The target is a SnoaL-like domain-containing protein, possibly a single domain of it. The site combines aromatic and aliphatic side chains from strands and loops with several acidic residues.

Target sequence: MANQFEEVIAKAYTAFNERKIDNALSTMQPDVQWSKAWEGGYISGHDEIKKYWTRQWTEINPKVDPVGFNQRENGSLEVKVHQNVKDLQNNILFDGFVKHVYTFQNGLIKTMDIELVENN

Starting design, an 89-residue minibinder: QESIKEMIRRVARKMLRSSDPEVREAGRVILDMIEKGKPPTEKIRQMLGLSAEEAEEVRRAAGRGPEDRSAREKVLMFRLLSRAMELAQ

Modelled complex:
């Protein structure tokens, strides 16, 4: 059975894939910290996440599907994600798996980090 | 958070320690490409799964700051990273 946090995460990914930004943001704390793994560093808050995703979607069509969950001893939730990225002409640029790591506060996403499987 | 170029550098350095001489060569070619802007040899480009155009895009993107990269360029760099990780295992 999916737990509360898995349901919050599934809602966020579904909303992202449907381009329903406000639904995705509703799963996150107002001061959420979101990793910019491809650029390094973090973006903070709903407005900056909205700008980041909106800009991204003018160039690529990502699809992110959670396929597994693992809760760490420290309370973080690891999500194995199948990521498919196409260009705007529908050519596949990337198809593979990544790991997202979430923390929560008051039932909403507080932080998201991206990790590589094998590197410290 | 580590940037994608930093991740590629780290994995390429791991490849230099591989027992497979072709993987070691691939690591050196990746580092030359992202640090020195040198094009890859055809053999290594094919081993990395990059078309000639894609390799040129990655080479040029690695020479610019992350704020100057297109989303396409970032995805291609991530594809390179993913392939390098497979080879490094």

All structures and outcomes here are computed by a structure prediction model rather than measured, and real binding may differ.

The binder starts out making contact mainly through helix 5, which lies against target Trp38, Ile60, Val85, Leu93 and Phe94 and pairs its Lys74 with target Glu39. Helix 1 touches target Trp38 and Leu116. Each variant is built on and compared with the reference, the best design so far.

The first variant combines Arg10 to Leu in helix 1 with Val75 to Ile in helix 5. Arg10 only grazes target Leu116, while Val75 sits among target Trp38, Ile60, Val85 and Leu93. The pair is predicted to impair binding. Leu10 finds no steady partner, and although Ile75 keeps the same neighbours, binder Met7 and Arg79 lose their contacts. The extra carbon may shift helix 5, but either replacement could be responsible.

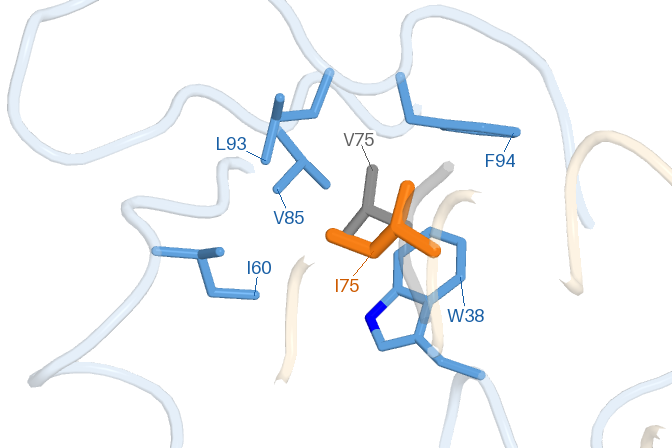
Val75 to Ile, with the old side chain in gray, the new one in orange, and target Trp38, Ile60, Val85, Leu93 and Phe94 in blue. The close-ups each come from a single predicted structure, whose polar contacts are dashed; the text goes by what most predictions agree on, which may be fewer bonds.

Next come Gln1 to Ser at the N-terminus and Phe78 to Ala in helix 5. Gln1 hydrogen-bonds to target Asp113 and the Ile114 backbone, and Phe78 rests on target Trp38, Phe94 and Val98. This variant outperforms in silico and becomes the reference. Ser1 bonds to the backbone of target Gly41, Ala78 still touches Trp38 and Phe94, and binder Met7 now reaches Trp38. Removing the ring may let the helices settle around that tryptophan, though this comparison cannot separate the two replacements.

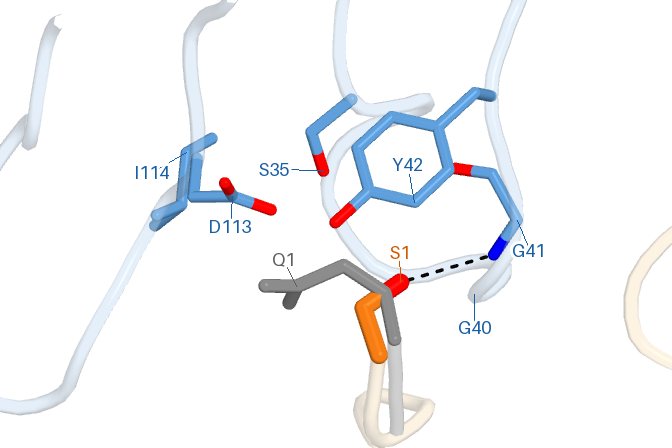
Gln1 to Ser, near target Gly41, Asp113 and Ile114.

Ala71 to Ile enlarges a helix 5 residue that contacts target Glu59 and Ile60 and hydrogen-bonds to Glu59 through its backbone. The replacement is predicted to be deleterious. Isoleucine additionally reaches target Arg55 and Gln56, but the hydrogen bond goes, and binder Arg72 loses its contacts with target Glu59, Asp87 and Leu93. The branched side chain probably displaces its neighbour.

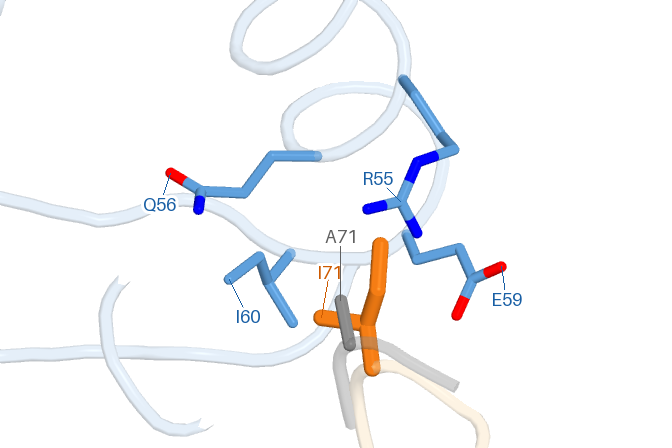
Ala71 to Ile, with target Arg55, Gln56, Glu59 and Ile60.

Gln89 to Asn shortens the C-terminal side chain, which brushes target Asn119. The change is predicted to be neutral and is not kept. Asn89 makes no lasting contact, and there was presumably little to lose.

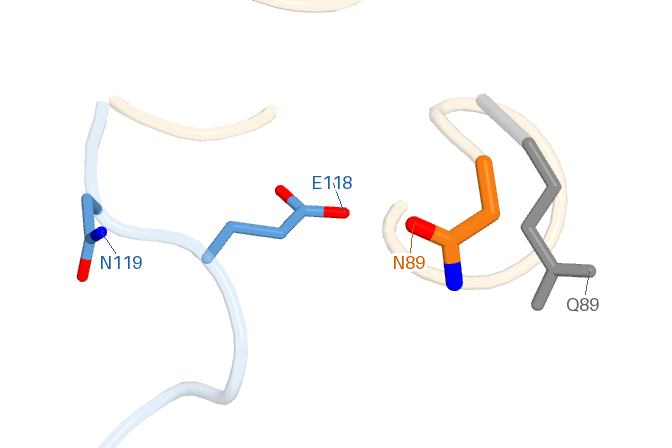
Gln89 to Asn, beside target Glu118 and Asn119.

Ser1 to Gln restores the original N-terminus in place of the serine bonded to target Gly41. Predicted binding is about the same, so Ser1 stays. Glutamine spreads over target Ser35, Gly40, Gly41, Tyr42 and Ile114, forming hydrogen bonds without net benefit, perhaps because ordering a flexible terminus has a cost. Since this variant differs from the start only at position 78, it points to Phe78 to Ala as the source of the earlier gain.

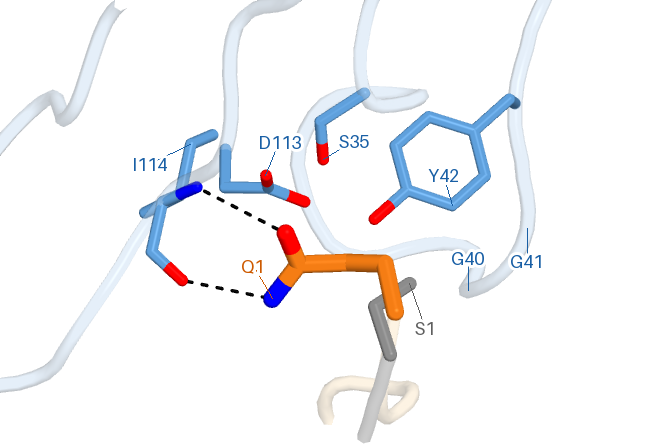
Ser1 to Gln, among target Ser35, Gly40, Gly41, Tyr42 and Ile114.

Ser3 to Trp, in the N-terminal loop, is paired with Val75 to Met. Ser3 skims target Trp38, Glu39 and Gly40, and Val75 now contacts target Ile60, Val85, Leu93 and Phe94. The variant is predicted to bind much more weakly. Trp3 lies on target Trp38 and Leu116, while Met75 trades Ile60 and Phe94 for Trp38. Binder Met7 leaves Trp38, and Ser1 loses its hydrogen bond. Crowding around the target tryptophan is plausible, from either new side chain or both.

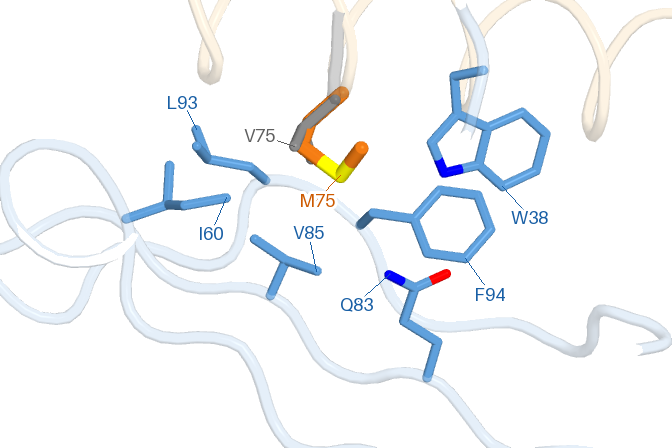
Val75 to Met, with target Trp38, Ile60, Val85, Leu93 and Phe94.

Arg79 to Phe replaces a helix 5 side chain that hydrogen-bonds to the backbone of target Leu93. It underperforms in silico. The ring cannot make that bond and scarcely reaches target Leu93 or Phe94, while binder Ser1 and Met85 also lose contacts. Even beside hydrophobic side chains, an available backbone carbonyl seems better served by a donor.

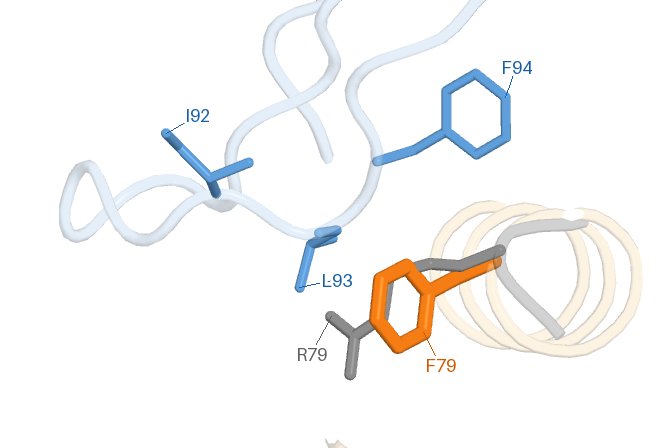
Arg79 to Phe, next to target Ile92, Leu93 and Phe94.

Late in helix 5, Met85 to His alters a residue lying against target Leu116 and Val117. The replacement is predicted to improve binding and is carried forward. His85 keeps the Leu116 contact and adds a hydrogen bond to the Val117 backbone. The imidazole probably suits this loop because it offers both a flat packing surface and a polar nitrogen.

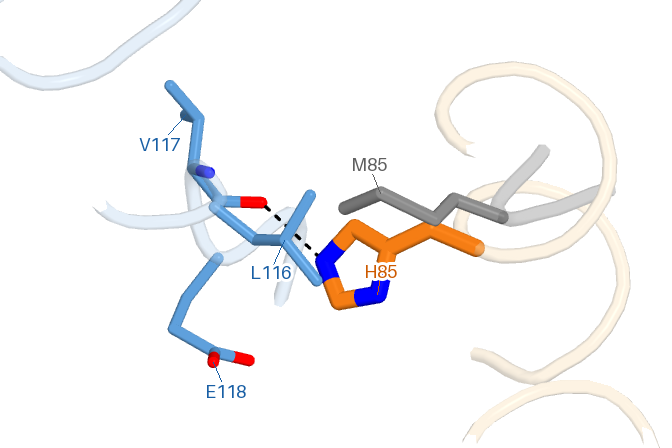
Met85 to His, alongside target Leu116, Val117 and Glu118.

Arg72 to Glu reverses the charge of a helix 5 residue that forms a salt bridge with target Asp87 and leans on Leu93. This is predicted to be strongly deleterious. Glu72 still touches Leu93 but puts a negative charge near Asp87, and binder Val75 loses target Ile60. Turning attraction into repulsion is the likely cause.

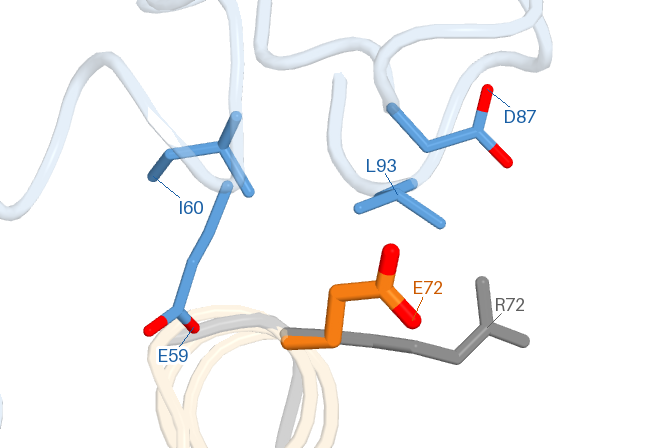
Arg72 to Glu, with target Glu59, Ile60, Asp87 and Leu93.

Val75 to Leu changes only the valine, here nestled against target Ile60, Val85 and Leu93. The variant underperforms in silico by a wide margin. Leucine keeps those partners and adds target Phe94, yet the binder loses the Arg72 salt bridge, the Arg79 hydrogen bond and Ser82's contact with Phe94. A larger side chain may prop the helix away from the surface, which would also fit the isoleucine and methionine variants.

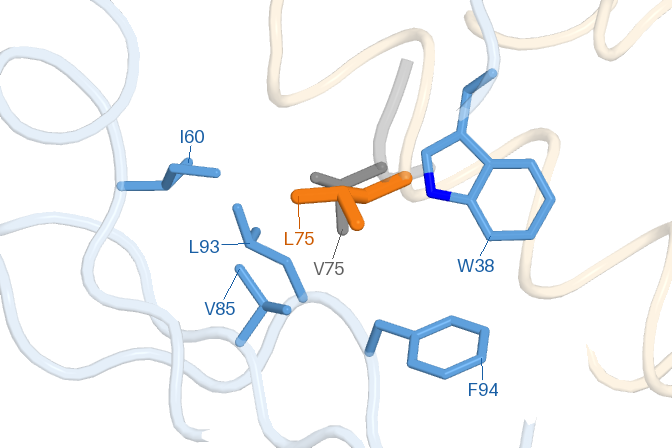
Val75 to Leu, amid target Trp38, Ile60, Val85, Leu93 and Phe94.

In helix 1, Ile4 to Val accompanies Met7 to Lys. Ile4 contacts target Trp38, and Met7 contacts target Leu116. Together the replacements are predicted to impair binding. Val4 stays on Trp38 and forms a backbone hydrogen bond with it, whereas Lys7 leaves Leu116 and only skirts target Ile114. A new salt bridge from binder Glu67 to target Lys36 does not compensate. Charge may be unwelcome on this nonpolar patch, although the lysine's effect is not isolated.

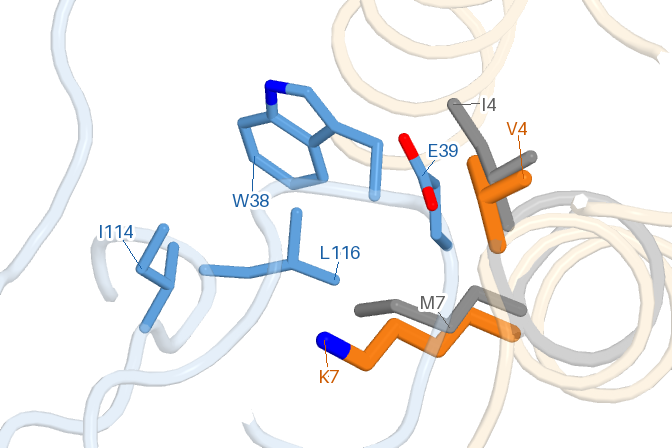
Ile4 to Val and Met7 to Lys, with target Trp38, Glu39, Ile114 and Leu116.

Ser3 to Ile puts a branched hydrophobic group where serine lightly touches target Trp38, Glu39 and Gly40. The variant is predicted to bind far more weakly. No reliable bound arrangement emerges, so contacts cannot explain the result. Taken with the tryptophan variant, it suggests that bulk is poorly tolerated here.

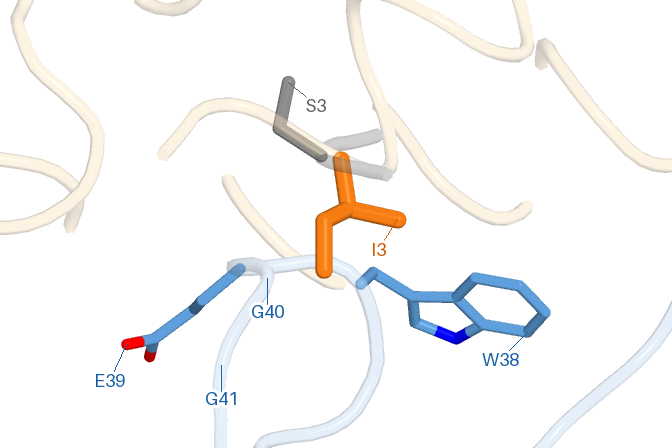
Ser3 to Ile, laid onto the reference pose near target Trp38, Glu39, Gly40 and Gly41.

Ala71 to Pro revisits the alanine that touches target Glu59 and Ile60 and makes a backbone hydrogen bond to Glu59. The effect is predicted to be neutral, and alanine is retained. Like isoleucine, proline gives up that bond and reaches target Arg55 and Gln56, but it leaves the contacts of binder Arg72 intact. Disturbing Arg72 therefore looks like the better explanation for the isoleucine result.

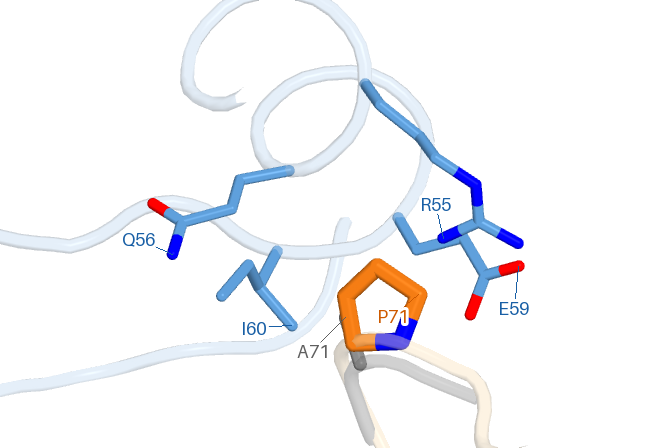
Ala71 to Pro, beside target Arg55, Gln56, Glu59 and Ile60.

Glu86 to Gly removes a helix 5 side chain with only marginal contact to target Asn119. The replacement is predicted to impair binding severely, and the binder cannot be placed with confidence. So slight a contact does not account for this. Glycine may instead destabilize the helix next to binder His85.

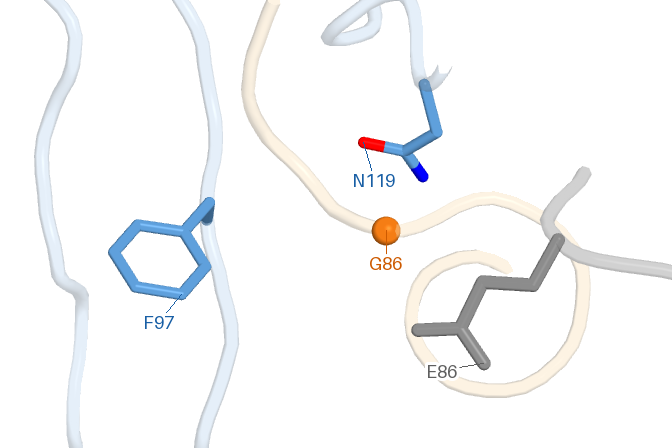
Glu86 to Gly, laid onto the reference pose with target Phe97 and Asn119.

Val75 to Met returns, this time with Leu81 to Phe, also in helix 5. Val75 contacts target Ile60, Val85 and Leu93, and Leu81 rests on target Leu116. The combination is predicted to be strongly deleterious. Met75 again exchanges Ile60 for target Trp38. Phe81 stays on Leu116, but binder His85 shifts from there to target Val117, and binder Arg79 and Ser82 lose target Phe94. Extra bulk at either position could be unseating the helix.

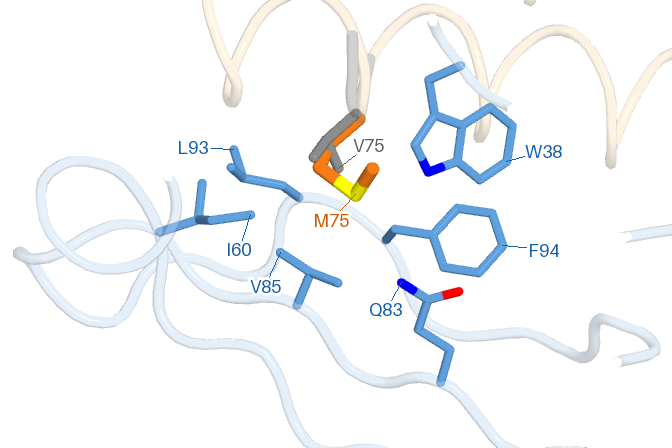
Val75 to Met, near target Trp38, Ile60, Val85, Leu93 and Phe94.

Ser82 to Val changes a small polar residue in helix 5 that lies against target Phe94. The replacement is predicted to be beneficial and joins the reference. Val82 contacts the same ring, while binder Ala78 no longer does. The gain probably reflects better matched chemistry, with methyl groups instead of a hydroxyl against an aromatic surface.

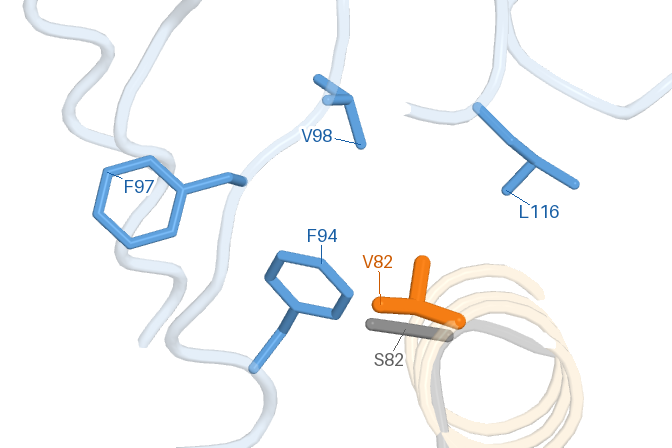
Ser82 to Val, with target Phe94, Phe97, Val98 and Leu116.

The best design overall carries Gln1 to Ser, Phe78 to Ala, Ser82 to Val and Met85 to His. It is predicted to bind much more tightly than the start, and its interface is modelled with confidence.

Final sequence: SESIKEMIRRVARKMLRSSDPEVREAGRVILDMIEKGKPPTEKIRQMLGLSAEEAEEVRRAAGRGPEDRSAREKVLMARLLVRAHELAQ

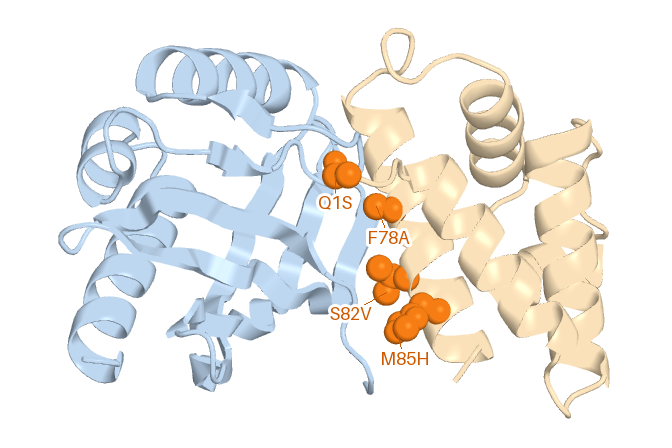
The final complex, with the target in pale blue, the binder in pale orange, and side chains that differ from the start as orange spheres.

Against this target, the predictions favor a closely seated helix 5 with compact nonpolar side chains: Val75 against target Ile60, Val85 and Leu93, Ala78 against target Trp38, and Val82 against target Phe94. Binder Ile4, Met7 and Leu81 complete the hydrophobic cover of target Trp38 and Leu116. Around this core, the favored polar residues have specific partners: a positive charge at binder position 72 for target Asp87, a donor at 79 for the target Leu93 backbone, and histidine at 85 for the target Val117 backbone. Binder Lys74 pairs with target Glu39, though no variant tests it. The binder's terminal residues tolerate the polar exchanges tried, and position 71 accepts alanine or proline.

The predictions disfavor side chains larger than valine at binder position 75, bulk at 3, 71 or 78, an acid at 72, phenylalanine at 79, glycine at 86 and possibly a charge at 7. A replacement that touches more of the target tends not to help if it costs neighbouring residues their salt bridges and hydrogen bonds.